Mutating a minibinder against a Bacillota VOC domain-containing protein

The target is a VOC domain-containing protein from Bacillota: MELTKVLDGARFAQVGYVVRDLEKTKAAYAAILGCEEPQICTGGEYEVTKTRVFGRPAPGAECKMAFFNLPSGVQLELIEPNDAPSVWRDHLDRYGEGIHHIAFSVDNTDETVEKCLKMGMTVEQEGNYGDNSGRYVYLDAFDLLKCRVELLESFHE

The starting minibinder: GLFDARDPAARERARAEFRRRLEERLRRRGIRIAEEPSPTAISKESYEEIFDGYFELMAGFLEGLGPVPLAEYERQMEDFLEKAELRVANLLAR

Folding the sequences together gives this model.
């Protein structure tokens, strides 16, 4: 299996965490970073997100989130999933609280995914943002990169 | 042989196998299925929600692959059973 460049020029955007108590961890991060606590948001309505988990429509997969924008431009994302099957719930059930993924912004998620699949990565979950401003894809990249990788794409207009 | 999730008879047999093996895994953990939840028992309602969610997820994944070797079917069965078992264990640990 030959490796190819697929993230050249991609912006390292985010480190994401799964947590059991978003209010508690959000407060802890705000205190340590010396900033105001961010608002909690959700993924949005399934009619917009069209969330798929392991290749299946997953209307029940929801989460609460909070974001910290660091001075570097990198975000810290905290995710508290609901009880429905999802890549977030599976991680939490299997590994506990902690870092869930790193994320890169890309211009063309479909093209990037196609290349990643050829290298042996697999898609675990995907969906649109709740405001339909973009989409995400979670890749199992553990064999090659030793972590889960998320691709983020912003739609124009 | 092959396993084809689009074949209704094969899918029904897989559903029964998933249920049997999930219940066996829970039994090995000392987890009972009961009308009321307790530290060692999942309610029947929660159990059925978890069972249905994970079985349908596995079946849909396999359906998307088309006919697969029985070894691949077994790998997926094991993986999704583990996910469902861990879901139950974590629910009870709350």
């Amino acid at each position: 299996m030959e490796l190819t460049k697929v993230l050249d020029g991609a912006r390292f955007a985010q480190v994401g965490y799964v947590v059991r108590d978003l209010e508690k961890t959000k407060a802890a991060y705000a205190a340590i970073l010396g900033c105001e606590e961010p608002q909690i948001c959700t993924g949005g309505e399934y009619e917009v997100t069209k969330t798929r988990v392991f290749g299946r429509p997953a209307p029940g997969a929801e989460c609460k989130m909070a974001f910290f924008n660091l001075p570097s431009g990198v975000q810290l994302e905290l995710i508290e999933p609901n009880d429905a099957p999802s890549v977030w719930r599976d991680h939490l059930d299997r590994y506990g609280e902690g870092i869930h993924h790193i994320a890169f912004s890309v211009d063309n998620t479909d093209e990037t995914v196609e290349k990643c699949l050829k290298m042996g990565m697999t898609v675990e979950q995907e969906g649109n943002y709740g405001d339909n401003s973009g989409r995400y894809v979670y890749l199992d990249a553990f064999d090659l990169l030793k972590c889960r990788v998320e691709l983020l794409e912003s739609f124009h207009e | 042989g092959l396993f084809d999730a689009r074949d209704p008879a094969a899918r029904e047999r897989a559903r029964a196998e998933f249920r049997r093996r999930l219940e066996e895994r829970l039994r090995r953990r000392g987890i009972r299925i009961a009308e009321e939840p307790s530290p060692t028992a999942i309610s029947k309602e929660s159990y059925e929600e978890i069972f249905d969610g994970y079985f349908e997820l596995m079946a849909g994944f396999l359906e998307g692959l088309g006919p697969v070797p029985l070894a691949e079917y077994e790998r997926q069965m094991e993986d999704f059973l583990e996910k469902a078992e861990l879901r139950v264990a974590n629910l009870l640990a709350r």

All structures and outcomes here are model predictions, and none has been checked by experiment.

Round 1 combined L57→A and F61→Q, and predicted affinity fell sharply against the starting design, which served as the first reference. In binder helix 2, L57 had rested against the target's V53 and F54, and F61 against the same F54. The variant could not be placed reliably on the target. Stripping hydrophobic surface from around that ring is a plausible cause, though the pair did not separate the two mutations.

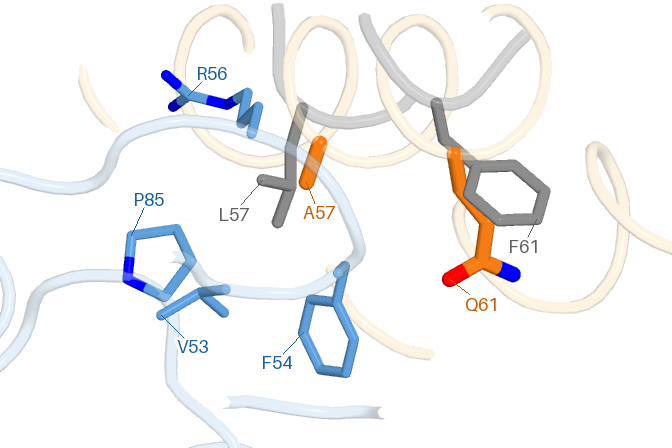
L57→A and F61→Q near target V53, F54, R56 and P85, with old side chains gray, new ones orange and target residues blue. Dashes in these pictures mark polar contacts in a single prediction; the text goes by what most predictions agree on, which may be fewer bonds.

Round 2 paired L57→D with L86→V, and the predicted effect was strongly negative. Again no dependable binding pose emerged. Aspartate put a charge where leucine had met target V53 and F54, while valine shortened a helix 3 side chain that had lain against target D93 and R94. Either could have contributed.

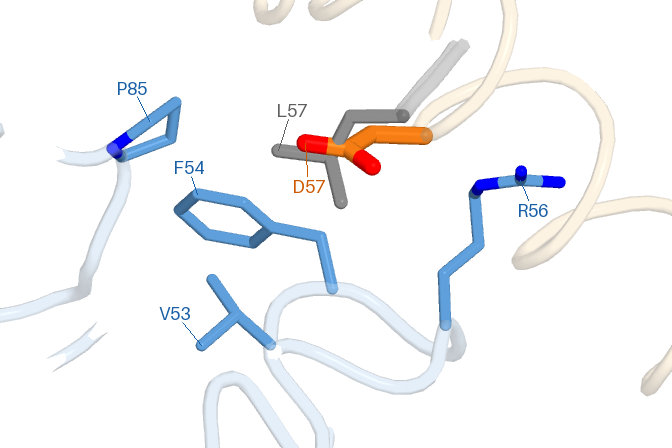
L57→D with target V53, F54, R56 and P85.

In round 3, L57→N alone improved the modelled interface greatly and became the reference. Asparagine gave up target V53 but stayed against F54 and hydrogen-bonded to R56. Elsewhere, binder Y54 gained a hydrogen bond to target D90, binder E56 met target R56, and binder F61 reached target T122. The salt bridges from binder E63 to target R56 and from binder K83 to target D90 disappeared. Changes this widespread suggest that a compact, neutral amide let the binder settle differently.

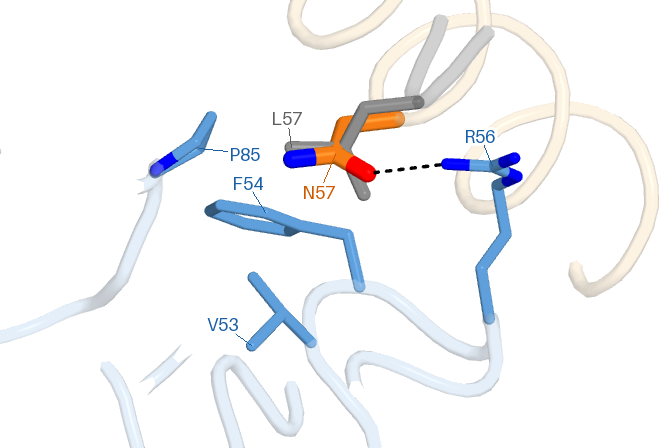
L57→N with target V53, F54, R56 and P85.

Round 4 introduced Q76→R, which was predicted to bind more tightly and was carried forward. Neither side chain at this helix 3 position held a steady contact with the target, so the contacts do not explain the gain.

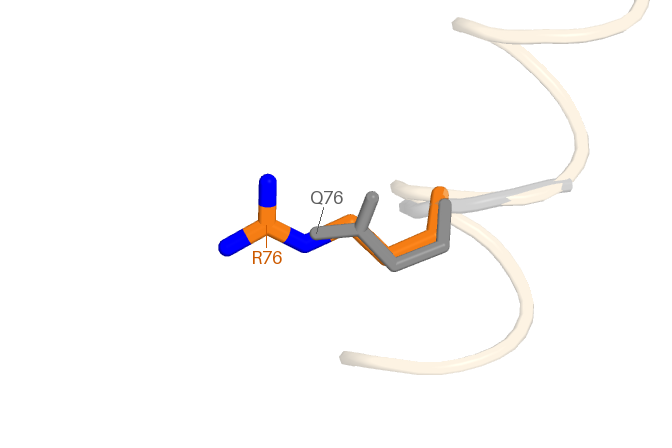
Q76→R, with no target residue close enough to be drawn.

With G53→Y in round 5, predicted affinity fell. The helix 2 glycine had only grazed target P85, whereas tyrosine lay against both P85 and V53. Some contacts appeared elsewhere, but binder F61 lost its backbone hydrogen bond with target F54, binder R87 its salt bridge to target D83, and binder N90 its hydrogen bond to the backbone of target D93. The ring may have bought local contact by shifting the rest of the interface.

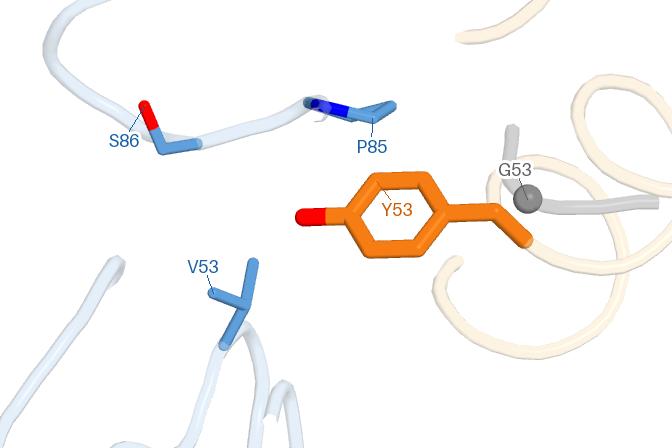
G53→Y with target V53, P85 and S86.

Round 6 tested F61→Q by itself, and it scored far below the reference. Phenylalanine had touched target F54 and T122, with its backbone hydrogen-bonded to that of F54. Glutamine kept only the contact against F54, and binder N90 again lost its bond to target D93. A flexible polar chain probably cannot replace the flat hydrophobic face that seats this part of helix 2.

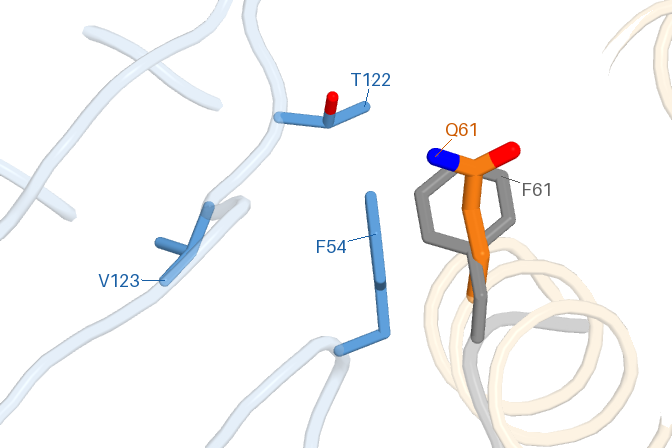
F61→Q with target F54, T122 and V123.

Round 7 brought N57→Y, and the modelled interface deteriorated badly. Tyrosine spread from target F54 onto V53 and P85, and binder K83 regained its salt bridge to target D90, while a backbone hydrogen bond between binder D79 and target R94 was lost. Like leucine, tyrosine touched more hydrophobic surface than asparagine and fared worse, which suggests that bulk is unwelcome here.

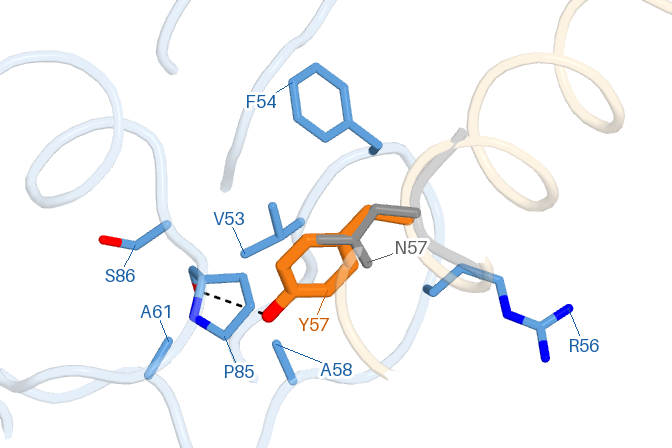
N57→Y with target residues including V53, F54, R56 and P85.

In round 8, G53→N left predicted affinity essentially unchanged, and glycine stayed. Asparagine made fuller contact with target P85, and binder R87 gained a hydrogen bond to the backbone of target D83. The position seems to have room for a modest side chain, though less for tyrosine, without rewarding it.

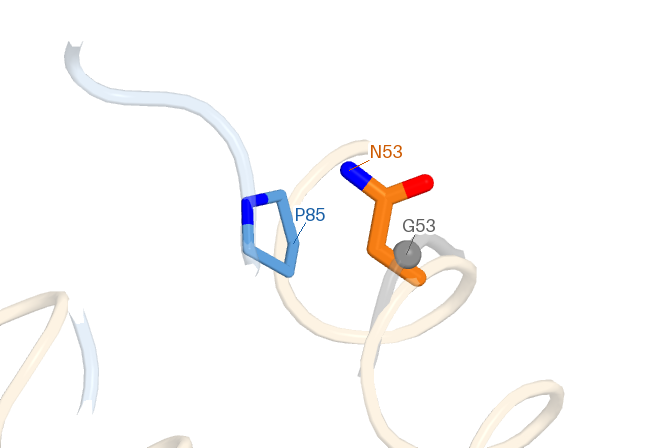
G53→N with target P85.

Round 9 made Y54→L and F61→W together, and the variant was predicted to bind much more weakly. Binder Y54 had leaned on target P85 and hydrogen-bonded to D90, a bond that leucine's side chain cannot make. Tryptophan asked for more space where F61 had fitted against target F54 and T122. With no trustworthy pose, these remain two possible causes.

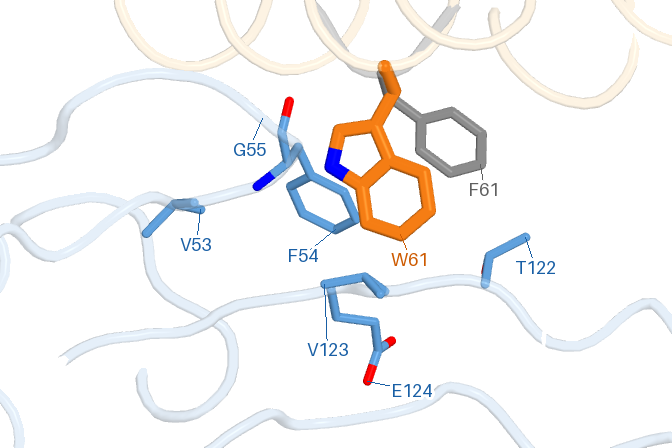
F61→W, laid onto the earlier design's pose, with target residues including F54, T122 and E124.

For N90→H with R94→Y in round 10, the predicted effect was heavily negative. Binder N90, in helix 3, had touched target D93 and hydrogen-bonded to its backbone. Binder R94, in the terminal loop, had formed a salt bridge with target D83, albeit near the like-charged target R89. The variant's placement was uncertain. Losing that positive charge or disturbing the hydrogen bond could each have mattered.

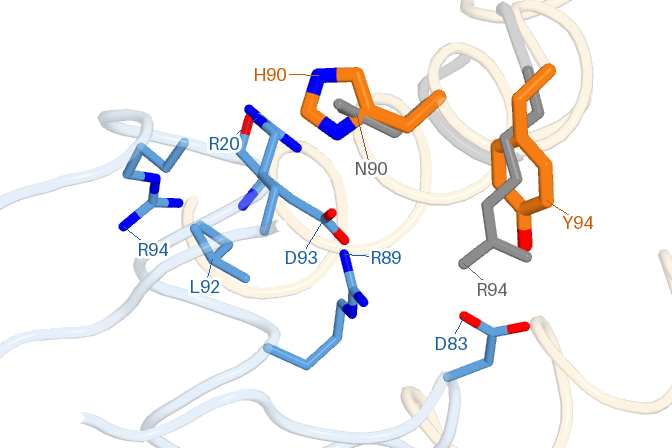
N90→H and R94→Y, laid onto the earlier design's pose, with target residues including D83, R89 and D93.

Round 11 combined G60→S and K83→R. Predicted affinity rose, and this became the reference. In helix 2, glycine had hardly reached target F54 and R56, but serine hydrogen-bonded to the F54 backbone and rested against R56. In helix 3, lysine had touched target D90, whereas arginine formed salt bridges with both D90 and E124 and lay against F54 and R94, despite sharing the latter's charge. Binder G53 also gained a backbone hydrogen bond to target R56, while binder D79 lost its own to target R94. A small hydroxyl suits exposed backbone and a broad guanidinium can span two acids, but neither mutation was tested alone, so the credit belongs to the pair.

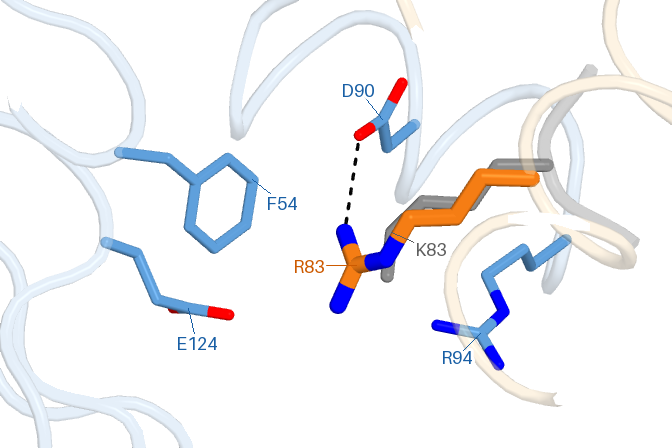
K83→R with target F54, D90, R94 and E124.

Round 12, R87→Q with R94→G, scored far below the new reference. Binder R87, in helix 3, had formed salt bridges with target D83 and D93, hydrogen-bonded to the D83 backbone and lain along R89. Binder R94 had also paired with D83. The complex could no longer be modelled with confidence, plausibly because both positive partners of this acidic patch were gone.

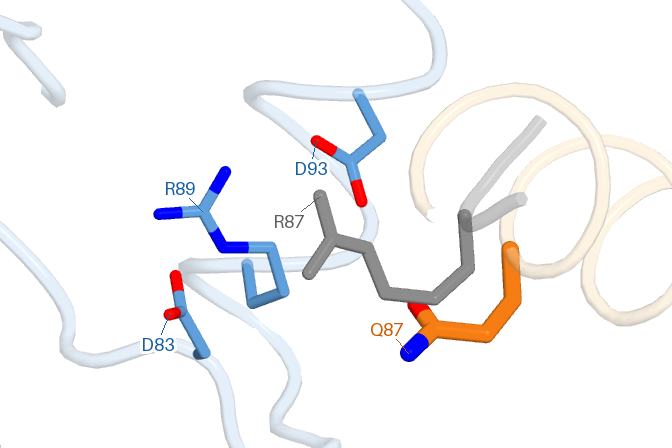
R87→Q with target D83, R89 and D93.

Round 13 changed that helix 3 position alone, with R87→S, and predicted affinity dropped steeply. Serine only brushed target D93, leaving none of arginine's salt bridges or its backbone hydrogen bond. Any relief from repulsion by target R89 was apparently too small to compensate.

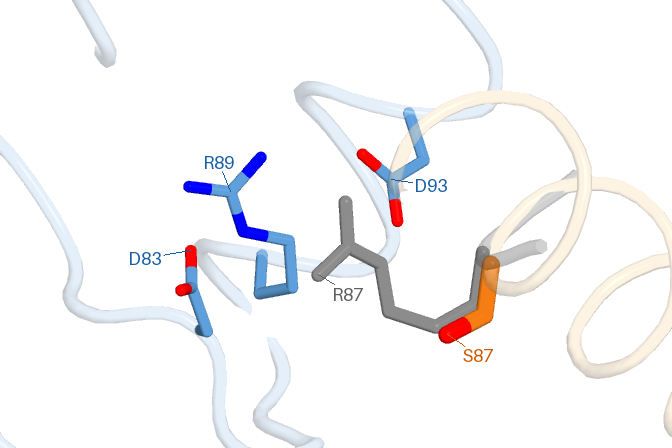
R87→S with target D83, R89 and D93.

Round 14 paired Y54→E with N57→V, and the modelled interface deteriorated severely. No reliable pose was found. Glutamate put a negative charge where tyrosine had touched target P85 and hydrogen-bonded to the acidic D90. Valine could not reproduce asparagine's hydrogen bond to target R56 and is also a weak helix former. Their separate costs are unknown.

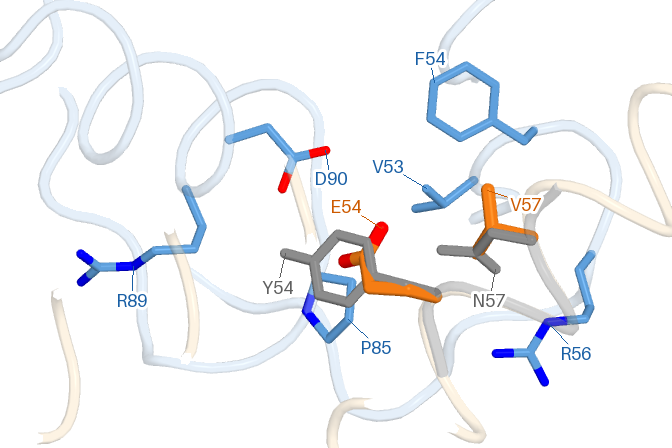
Y54→E and N57→V, laid onto the earlier design's pose, with target residues including F54, R56, P85 and D90.

In round 15, N57→L and R76→Q restored two starting residues, and the design was predicted to bind far more weakly. Leucine touched target V53, F54, R56 and P85 but lacked the hydrogen bond to R56, while glutamine lost arginine's faint contact with target T122. Binder E56 and S60 found new interactions with target R56, but the hydrogen bonds from binder G53 to target R56 and from binder R87 to the target D83 backbone were lost. The result agreed with rounds 3 and 4 and suggests that S60 and R83 did not make the earlier gains redundant.

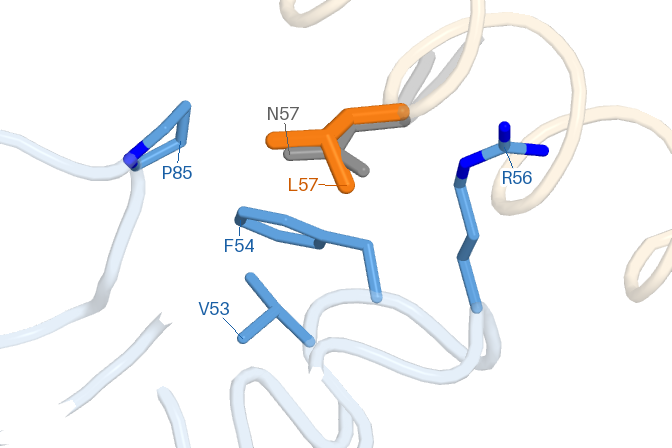
N57→L with target V53, F54, R56 and P85.

Round 16 tried R87→M, with a strongly negative predicted effect. Methionine lay against target P85 and R89 but made no salt bridges to D83 or D93, and binder N90 lost its hydrogen bond to the D93 backbone. Since a long neutral chain and a short one both fared poorly, the charged, hydrogen-bonding tip of arginine is probably what counts.

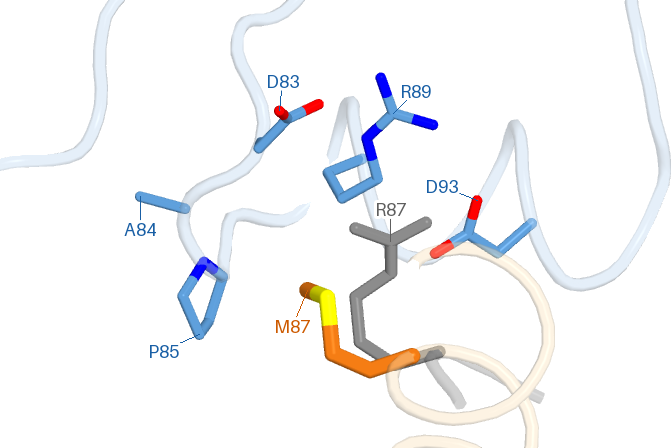
R87→M with target residues including D83, P85, R89 and D93.

With R94→K in round 17, the design scored about level with the reference, which was kept. Lysine preserved the salt bridge to target D83, so either positive side chain appears adequate at the binder's tail.

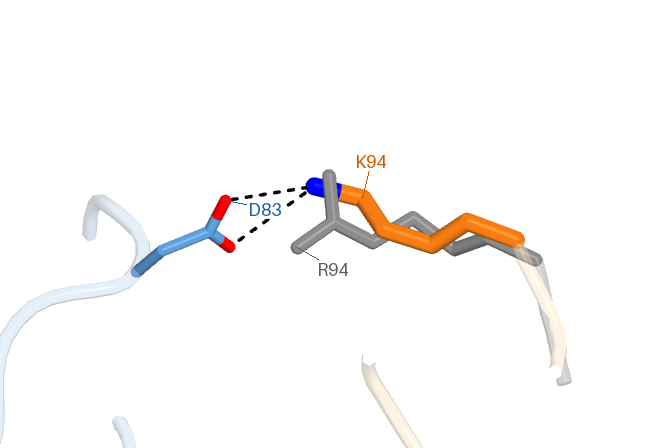
R94→K with target D83.

Round 18 made N57→D, and predicted affinity fell a long way. Aspartate stayed against target F54 and turned the hydrogen bond to R56 into a salt bridge, while binder Y54 lost some contact with target D90. The contacts alone hardly account for so large a drop. One possibility is that shielding a charge from water beside F54 costs more than the salt bridge returns.

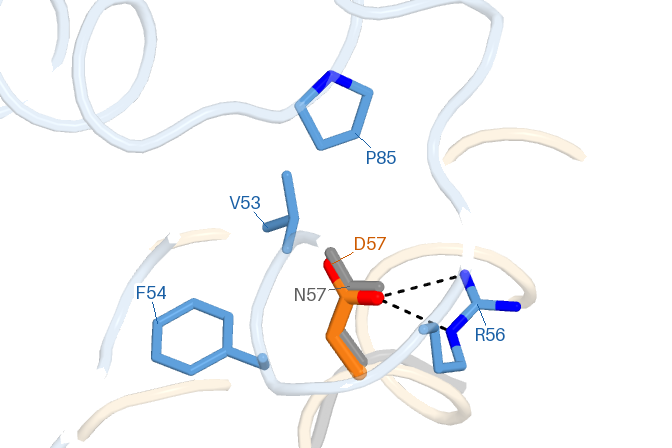
N57→D with target V53, F54, R56 and P85.

The best design overall was the one from round 11, carrying L57→N, G60→S, Q76→R and K83→R. Its interface was modelled with confidence, and it was predicted to bind far more tightly than the starting design.

Its sequence: GLFDARDPAARERARAEFRRRLEERLRRRGIRIAEEPSPTAISKESYEEIFDGYFENMASFLEGLGPVPLAEYERRMEDFLERAELRVANLLAR

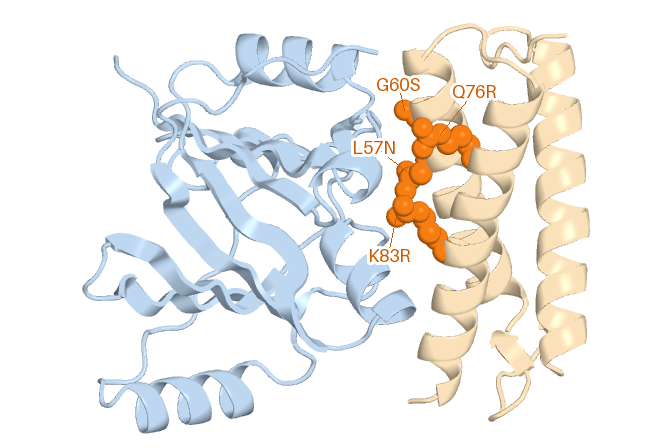
The whole final complex, with the target pale blue, the binder pale orange and the side chains that differ from the start shown as orange spheres.

Around the target's F54 and R56 loop, the predictions favor a mix of aromatic contact and small, neutral hydrogen-bonding groups. Binder F61 and F80 lie against target F54, and position 61 prefers phenylalanine to glutamine. Position 57 prefers asparagine to leucine, tyrosine or aspartate. Serine at 60 reaches the loop's backbone, although it was only tested alongside R83. Binder Y54 links target P85 and D90 and was never replaced alone, while position 53 accepts glycine or asparagine.

Toward the target's acidic residues, the predictions favor long, positive side chains: arginine at 87 for target D83 and D93, arginine at 83 for target D90 and E124, and arginine or lysine at 94 for target D83. Binder D79 and E82 pair with target R94, L86 lies against target D93 and R94, and N90 bonds to the D93 backbone, though none of these was tested singly. Arginine at 76 is favored without a clear structural reason. The changes to avoid are bulk at 53 or 57, a negative charge at 57, and loss of the ring at 61 or the charge at 87, even when the replacement makes new contacts.